# Designing a Minibinder Against a Burkholderiales Tail Assembly Chaperone

The target is a tail assembly chaperone from Burkholderiales, possibly one domain of a longer protein. Chaperones of this kind help build the tails of bacteriophages.

Target sequence: MAISIVVSETVSFKVKGTINNATGTPEPFDFRLTCERLDQEQINAKQKEDGEQPLADFLVEVTTDWSGVKTQAKENVPFSEDAYRSLLKIPGLAYLTYRTYLAEVGAKEKN

The binder is a 70-residue helical minibinder.

Starting design: SYVDLDALSDEELFELLYEAARSPPGRFLFRQFFGPIDPDSEEGREAFRRAFRDEEFREFWKVFFDFHFN

A model of the two together, with the target as the first chain:
Amino acid sequence: MAISIVVSETVSFKVKGTINNATGTPEPFDFRLTCERLDQEQINAKQKEDGEQPLADFLVEVTTDWSGVKTQAKENVPFSEDAYRSLLKIPGLAYLTYRTYLAEVGAKEKN
Amino acid sequence: SYVDLDALSDEELFELLYEAARSPPGRFLFRQFFGPIDPDSEEGREAFRRAFRDEEFREFWKVFFDFHFN
């Protein structure tokens, strides 16, 4: 018999930052991801070093939906694996997303 | 046990986070930052130290450390 803490199967969190537009002016972004909630062993098992973009591969595998991702024309972009991979090519975004995921799926520090 | 990362000197923080980056879960991420550089090599240590000057890089590894080791 295994004992476990009951937690939701998914997590939802915002990824926020800024990206300079074509004239060099910072534009904020703020979008939400829905991801599978994994424990440390599951995360480690899914972090494979093969392939061309292993970090993006991990994020694509654990992400099931998004909201708030928009085109330059401010139109919503539906979630798809191809769209997500394109978004993650923005420099630094995969790292920001990954660290946000880790912060959200772990037990919170109480002190 | 808990480590208060904000209480560490810069060199203490570097050594702690570099050690975490060489751990099995950290090596995956090290490779994403630095490619095929061996994290256990002098080149790997110097690459980590150079990147450690960047605040976002430090924050990434602090969050990583808290998740896996704190």

Everything below about structure and binding is computed, not measured, and whether any of these designs binds in reality is unknown.

The starting design lays two of its helices, the second and the fourth, against the target. On helix 2, binder Phe28 sits over target Gln47, Glu49, Pro54 and Leu55, while Leu29 rests on target Tyr98. Binder Arg31 forms a salt bridge with target Glu49. Gln32 and Phe33 lie against target Tyr95, and the backbone of Gln32 hydrogen-bonds to that residue. On helix 4, binder Glu56 pairs with target Arg99, Phe60 covers target Tyr95, Tyr98 and Arg99, and Val63 touches Arg99 and Ala103. Near the binder's C-terminus, Phe67 fills a largely apolar site formed by target Gln40, Ile43, Leu102, Val105 and Gly106. Tyr2, in a loop, leans on target Glu109.

Each step changes the running best, and its substitutions are carried forward only if the variant comes out ahead.

Step 1. The substitutions are F33M and H68F, at the interface, with A51G and D66E, which lie away from it. Together they come out ahead in the prediction, and all four are carried forward. Binder Met33 keeps the contact with target Tyr95 and adds a backbone hydrogen bond to it. His68 only grazed target Gln40 and Asn44; Phe68 lies firmly on Gln40, with a backbone hydrogen bond there. An aromatic, uncharged side chain probably suits this edge of the apolar site, though the step doesn't separate the four changes.

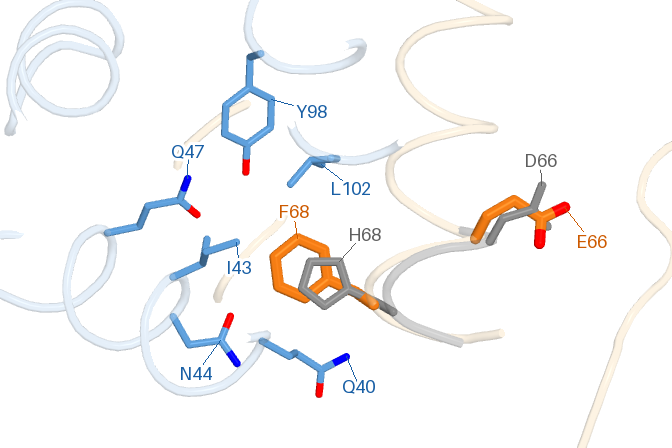
Close-up of H68F and D66E, with the old side chains in gray, the new ones in orange, and target residues including Gln40, Ile43, Asn44 and Leu102 in blue. Only one of the repeated predictions is pictured each time, with dashes for its possible hydrogen bonds; the description keeps to bonds found in a majority of the models.

Step 2. Two helix 2 residues become smaller: L29A and Q32N. The pair comes out ahead in the prediction and becomes the running best. Leu29 had rested on target Tyr98, a contact that Ala29 gives up. Asn32 retains everything Gln32 had: side-chain hydrogen bonds to the backbone of target Gln53 and Leu55, a backbone hydrogen bond to Tyr95, and packing on Pro54, Leu55 and Tyr95. Elsewhere Phe68 gains target Leu102 and Tyr2 loses Glu109. The contacts don't explain the gain, since the clearest local change is a loss.

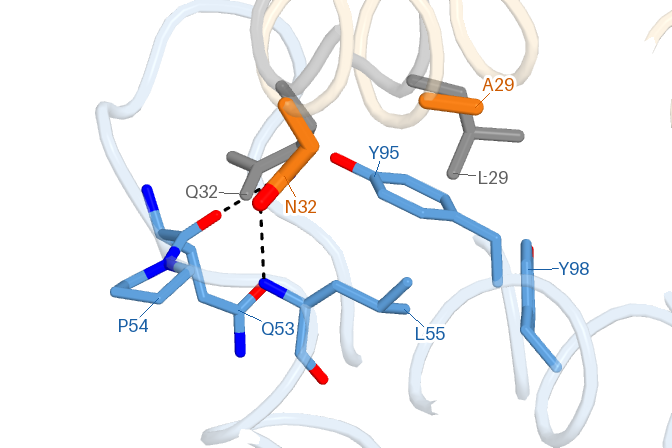
Close-up of Q32N and L29A beside target Gln53, Pro54, Leu55, Tyr95 and Tyr98.

Step 3. Four substitutions come together: P25A and M33Y on helix 2, F64V and F67Y on helix 4. The variant falls far behind in the prediction, and the running best stands. Before the change, binder Met33 held target Tyr95, Phe67 filled the site around Ile43 and Leu102, and Pro25 and Phe64 made only marginal contacts. Afterwards the model no longer settles on a trustworthy arrangement, so no new contacts can be read. One plausible cause is the polar hydroxyl that Tyr67 brings to an apolar site, but any of the four could contribute.

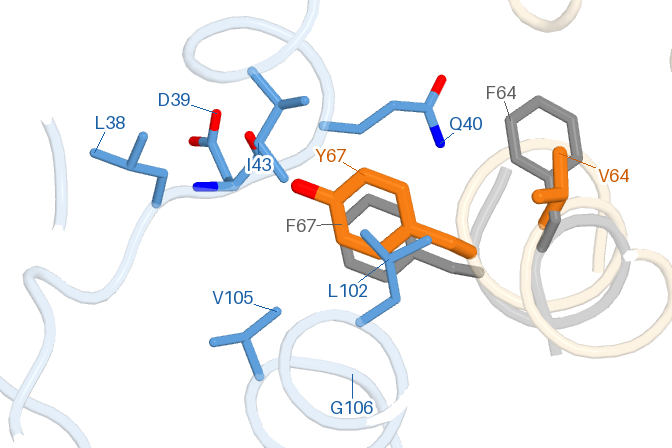
Close-up of F67Y and F64V, laid onto the earlier design's pose, near target Gln40, Ile43, Leu102, Val105 and Gly106.

Step 4. Here N32E and V63E place acids on helices 2 and 4, and G44A alters helix 3 away from the target. The result comes out far behind in the prediction, so none is kept. Binder Asn32 had hydrogen-bonded to the backbone of target Gln53 and Leu55, and Val63 had packed on Arg99, Leu102 and Ala103. No reliable interface is modelled for the variant. Negative charge probably sits poorly among the apolar neighbors of these positions, though which acid does the harm is unresolved.

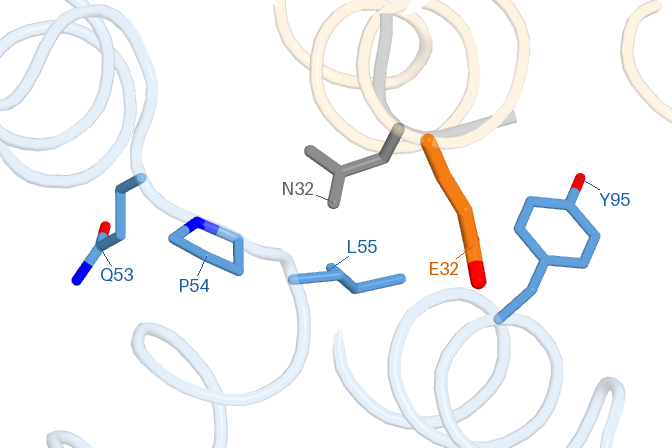
Close-up of N32E beside target Gln53, Pro54, Leu55 and Tyr95.

Step 5. The substitutions F28D, F60L and F64Y alter three phenylalanines of the binder. Together they come out far behind in the prediction and are dropped. Phe28 had covered target Gln47, Gln53 and Leu55; Phe60 had covered Tyr95, Tyr98 and Arg99; Phe64 had only brushed Leu102. The binding arrangement becomes uncertain. Replacing a large aromatic with a small acid at position 28 likely costs apolar contact, but the step can't weigh that against the other two changes.

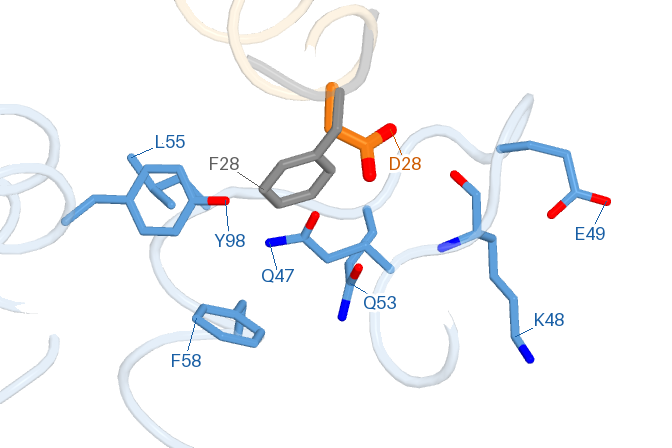
Close-up of F28D, laid onto the earlier design's pose, near target Gln47, Lys48, Gln53 and Leu55.

Step 6. N32Q restores the starting residue on helix 2, and E46R reverses a charge on helix 3. This pair, too, is far behind in the prediction, and the running best is unchanged. Binder Asn32 had bonded to target Gln53, Leu55 and Tyr95, whereas Glu46 had no steady partner on the target. Since glutamine made the same contacts at position 32 in an earlier background, the contacts don't explain so large a drop.

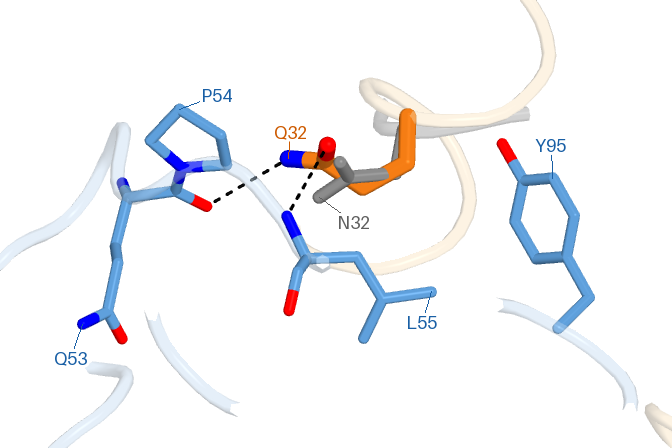
Close-up of N32Q beside target Gln53, Pro54, Leu55 and Tyr95.

Step 7. Y2L, N32W, E59W and F60E are made at once. The prediction puts the variant far behind, and all four are discarded. Binder Tyr2 had no lasting contact to lose, but Asn32 was bonded to target Gln53, Leu55 and Tyr95, Glu59 lay on Arg99, and Phe60 covered Tyr95, Tyr98 and Arg99. No dependable pose emerges. Tryptophan is much larger than asparagine and may not fit at position 32, while Glu60 gives up an aromatic surface; the blame can't be divided.

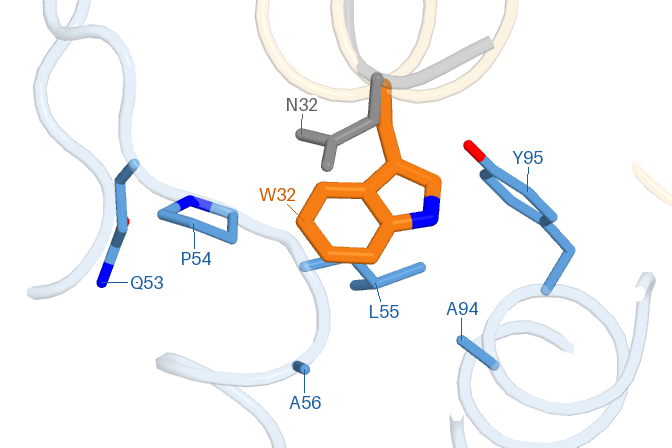
Close-up of N32W, laid onto the earlier design's pose, near target Gln53, Pro54, Leu55 and Tyr95.

Step 8. Two helix 4 phenylalanines change, through F60V and F67Y. Far behind is again the predicted result, and neither substitution is retained. Binder Phe60 had spread over target Tyr95, Tyr98 and Arg99, and Phe67 had sat among Gln40, Ile43, Leu102, Val105 and Gly106 with a backbone hydrogen bond to Gln40. The modelled interface is lost. Valine offers less surface than phenylalanine and tyrosine adds polarity, so either change could weaken this helix's hold.

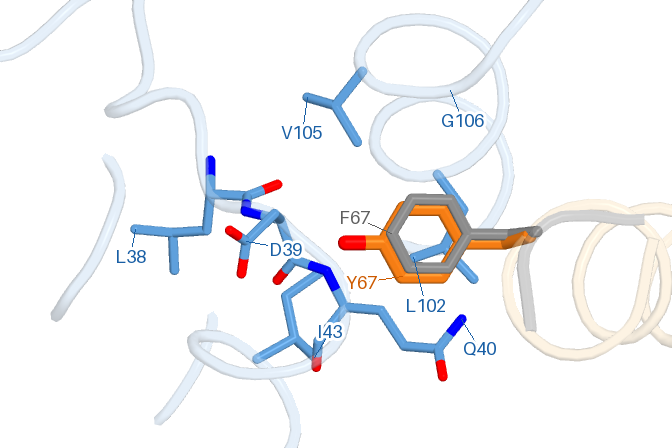
Close-up of F67Y, laid onto the earlier design's pose, near target Gln40, Ile43, Leu102, Val105 and Gly106.

Step 9. F28A, F60L and F67M replace three interface phenylalanines with non-aromatic residues. The variant comes out far behind in the prediction, leaving the running best in place. Binder Phe28 had packed on target Gln47, Gln53 and Leu55, Phe60 on Tyr95, Tyr98 and Arg99, and Phe67 on the site around Ile43 and Leu102. With all three altered, no firm placement is found. The new residues are still apolar, which suggests that aromatic shape or bulk matters as well as greasiness.

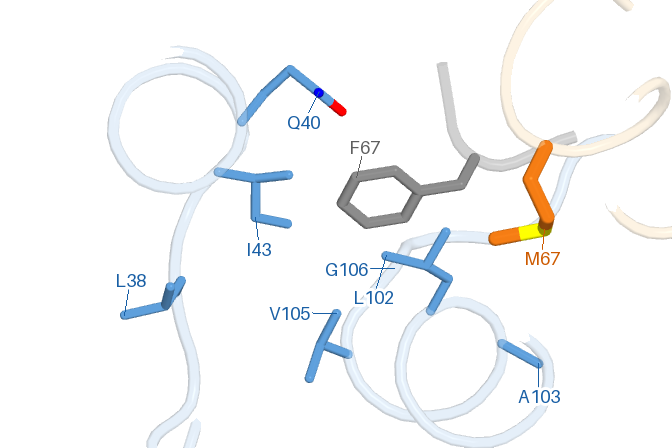
Close-up of F67M among target Gln40, Ile43, Leu102, Val105 and Gly106.

Step 10. Both substitutions, F64Y and F67E, fall on helix 4. They come out far behind in the prediction and go no further. Binder Phe64 had touched target Leu102 only lightly; Phe67 was buried against Ile43, Leu102 and Val105. The variant has no confident interface. A charged glutamate in an apolar site is the likelier problem, although F64Y isn't tested separately.

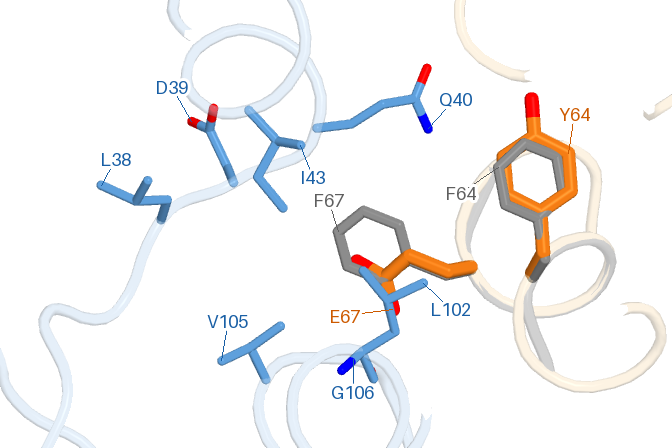
Close-up of F67E and F64Y, laid onto the earlier design's pose, near target Gln40, Ile43, Leu102, Val105 and Gly106.

Step 11. The substitutions are A29L on helix 2, R53E on helix 3 and E56F on helix 4. This set comes out ahead in the prediction, and all three are carried forward. Binder Leu29 regains target Tyr98, while residue 53 has no steady target contact before or after. Glu56 gives up its salt bridge with Arg99, but Phe56 packs on Tyr95, Leu96 and Arg99. Pro25 gains Asn44 and a backbone hydrogen bond to Gln47; Asn32 loses its side-chain bond to the Gln53 backbone and its contact with Pro54. The added apolar surface at positions 29 and 56 probably outweighs those losses.

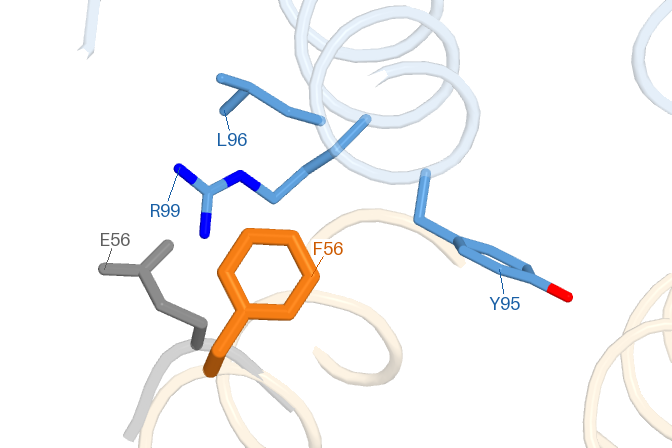
Close-up of E56F beside target Tyr95, Leu96 and Arg99.

Step 12. Four substitutions follow: F28A, L29N, F60W and F67W. The prediction places them far behind, and the running best stays. Binder Phe28 had packed on target Gln47, Lys48, Pro54 and Leu55, Leu29 on Tyr98, Phe60 on Tyr95, Tyr98 and Arg99, and Phe67 on its usual apolar site. None of these contacts can be traced in the variant. Tryptophan is aromatic but larger than phenylalanine, so size may be a limit at positions 60 and 67, a point blurred by the helix 2 changes.

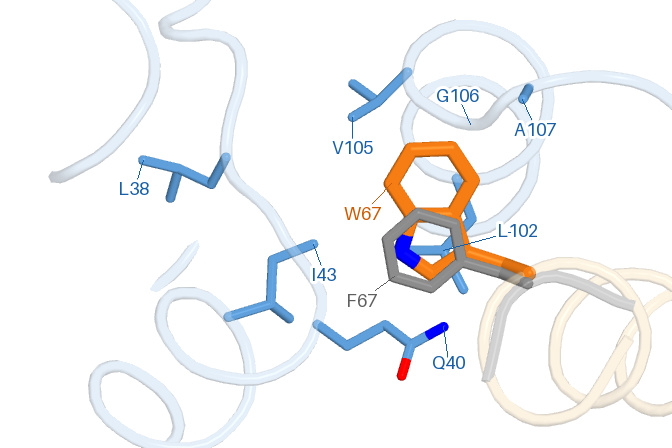
Close-up of F67W, laid onto the earlier design's pose, near target Gln40, Ile43, Leu102, Val105 and Gly106.

Step 13. M33F and F68N reverse or alter two positions from the first step. The pair comes out far behind in the prediction and is not kept. This time the new contacts can be read: binder Phe33 still packs on target Tyr95 and keeps the backbone hydrogen bond. Phe68 had lain on Gln40, Ile43 and Leu102, but Asn68 only skims Gln40 and Asn44. Backbone bonds from Pro25 to Gln47 and from Phe67 to Gln40 also vanish, as does Phe64's contact with Leu102. Loss of apolar surface at position 68 is the most visible cause.

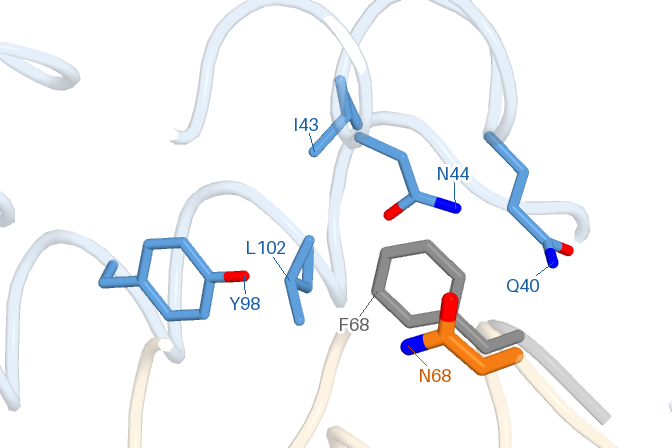
Close-up of F68N near target Gln40, Ile43, Asn44 and Leu102.

Step 14. L29Y, N32L, F60L and F67N touch both binding helices. They come out far behind in the prediction, and none survives. Binder Leu29 had rested on target Tyr98, Asn32 had held Tyr95 through its backbone, and Phe60 and Phe67 had supplied broad aromatic contact. The model offers no reliable replacement. Polar Asn67 is a poor match for an apolar site, but with four changes that is only one candidate.

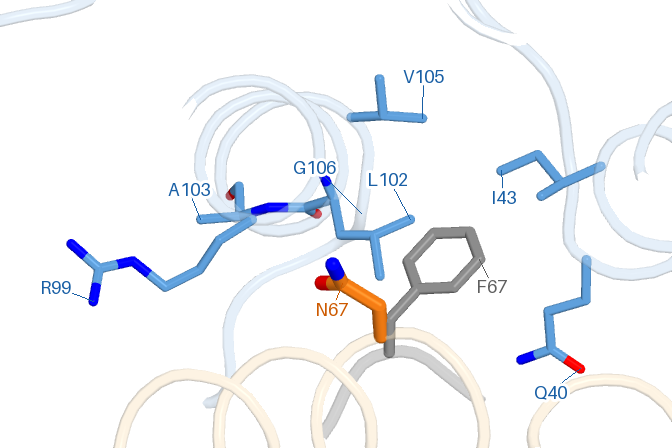
Close-up of F67N, laid onto the earlier design's pose, near target Gln40, Ile43, Leu102, Val105 and Gly106.

Step 15. R27D reverses a charge on helix 2, alongside F67Y on helix 4. Once more the variant is far behind in the prediction, and the running best holds. Binder Arg27 had made only a glancing contact with target Glu49, while Phe67 was packed against Ile43, Leu102 and Val105. The interface can't be placed with confidence. Asp27 would bring like charge near Glu49, and Tyr67 a hydroxyl into apolar surroundings; either may contribute.

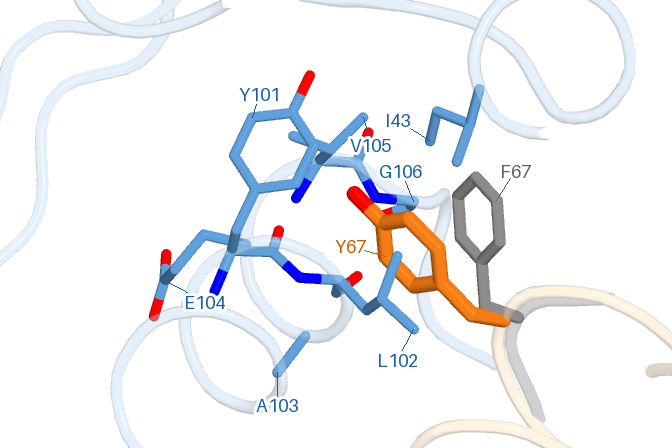
Close-up of F67Y, laid onto the earlier design's pose, near target Ile43, Leu102, Val105 and Gly106.

Step 16. The pair is F28Y and F67I. Both are modest changes, yet the variant comes out far behind in the prediction and is set aside. Binder Phe28 had lain on target Gln47, Lys48, Pro54 and Leu55, and Phe67 on Gln40, Ile43, Leu102, Val105 and Gly106. Neither set of contacts is recovered with confidence. Isoleucine is apolar but lacks an aromatic ring, which may matter at position 67; the part played by Tyr28 is unclear.

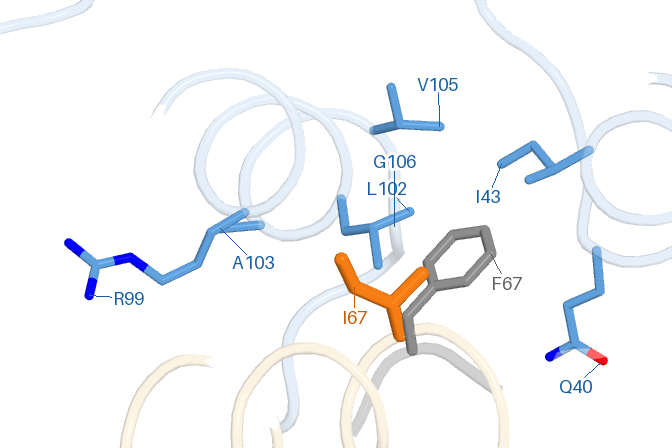
Close-up of F67I, laid onto the earlier design's pose, near target Gln40, Ile43, Leu102, Val105 and Gly106.

Step 17. P24R, L29F, N32F and F68L are combined. The result is far behind in the prediction, so all are dropped. Binder Pro24 had barely met target Asn44, Leu29 packed on Tyr98, Asn32 bonded to Tyr95 through its backbone, and Phe68 covered Gln40, Ile43 and Leu102. No trustworthy pose remains. Phenylalanine is bulkier than either residue it replaces on helix 2, so crowding is possible, though unproven.

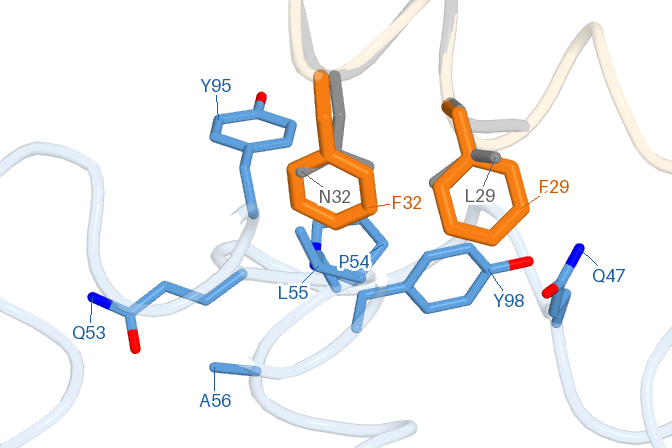
Close-up of N32F and L29F, laid onto the earlier design's pose, near target Pro54, Leu55, Tyr95 and Tyr98.

Step 18. The substitutions are F28E, N32I, M33F and F60W. They come out far behind in the prediction, and the running best is untouched. Binder Phe28 had packed on target Gln47, Lys48, Pro54 and Leu55; Asn32 and Met33 had bonded to Tyr95 through their backbones; Phe60 had covered Tyr95, Tyr98 and Arg99. The variant's interface is not resolved. Glu28 swaps apolar surface for charge beside Pro54 and Leu55, a likely but not isolated cost.

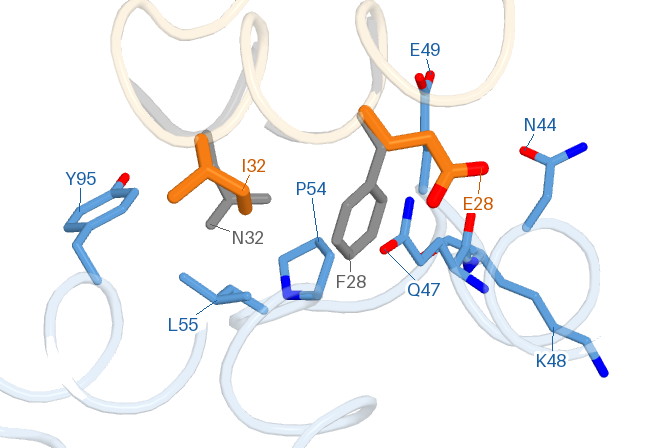
Close-up of F28E and N32I, laid onto the earlier design's pose, near target Gln47, Lys48, Pro54, Leu55 and Tyr95.

Step 19. P24G, L29M, R31Q and F67E are tried together. This variant comes out far behind in the prediction and is not adopted. Binder Leu29 had packed on target Tyr98, Arg31 had formed a salt bridge with Glu49, and Phe67 had filled its apolar site; Pro24 contributed little. No confident interface is modelled. Gln31 can't keep the salt bridge and Glu67 puts charge among apolar residues, so at least two losses may be combined.

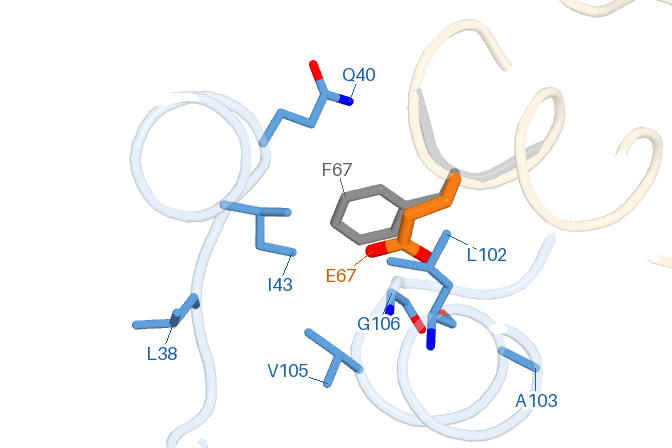
Close-up of F67E, laid onto the earlier design's pose, near target Gln40, Ile43, Leu102, Val105 and Gly106.

The overall best is therefore the design from step 11, which comes out far ahead of the starting design in the prediction. It differs from the start by Q32N, F33M, A51G, R53E, E56F, D66E and H68F; position 29 has returned to leucine.

Final design: SYVDLDALSDEELFELLYEAARSPPGRFLFRNMFGPIDPDSEEGREAFRRGFEDEFFREFWKVFFEFFFN

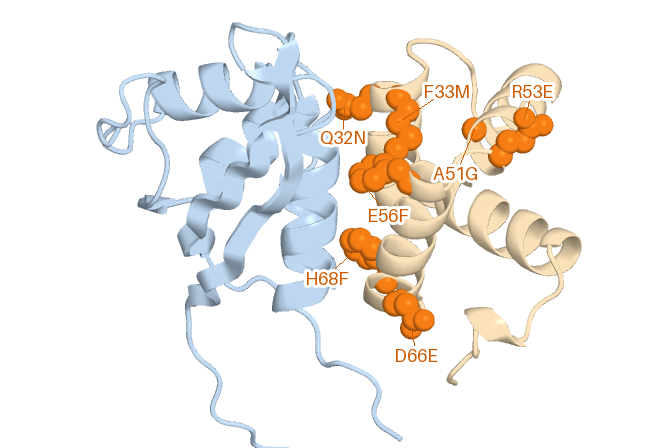
The whole final complex, with the target in pale blue, the binder in pale orange, and the side chains that differ from the start as orange spheres.

What this target wants from a binder, as far as the predictions show, is an apolar, largely aromatic face on two helices, with a few polar contacts at its edge. Binder position 67 favors phenylalanine against target Ile43, Leu102 and Val105: tyrosine, methionine, glutamate, tryptophan, asparagine and isoleucine all appear only in variants that fall far behind, though never alone. Position 60 tells a similar story over Tyr95, Tyr98 and Arg99, and position 28 over Gln47, Pro54 and Leu55. Phenylalanine is also favored at 68, beside Gln40, and at 56, beside Tyr95 and Arg99, where it replaces a salt bridge.

Position 32 favors asparagine; larger apolar residues, glutamate and glutamine all fare badly there, in company with other changes. Methionine is the best-supported choice at 33, against Tyr95. Leucine at 29 suits Tyr98, but alanine was tolerated in one background, so this contact seems helpful rather than essential. Arginine at 31 is worth keeping opposite Glu49, on thinner evidence.

The predictions favor avoiding acids within the apolar face, and avoiding the exchange of several interface phenylalanines at once. Because nearly every step mixes substitutions, these are preferences to test one position at a time, not settled rules.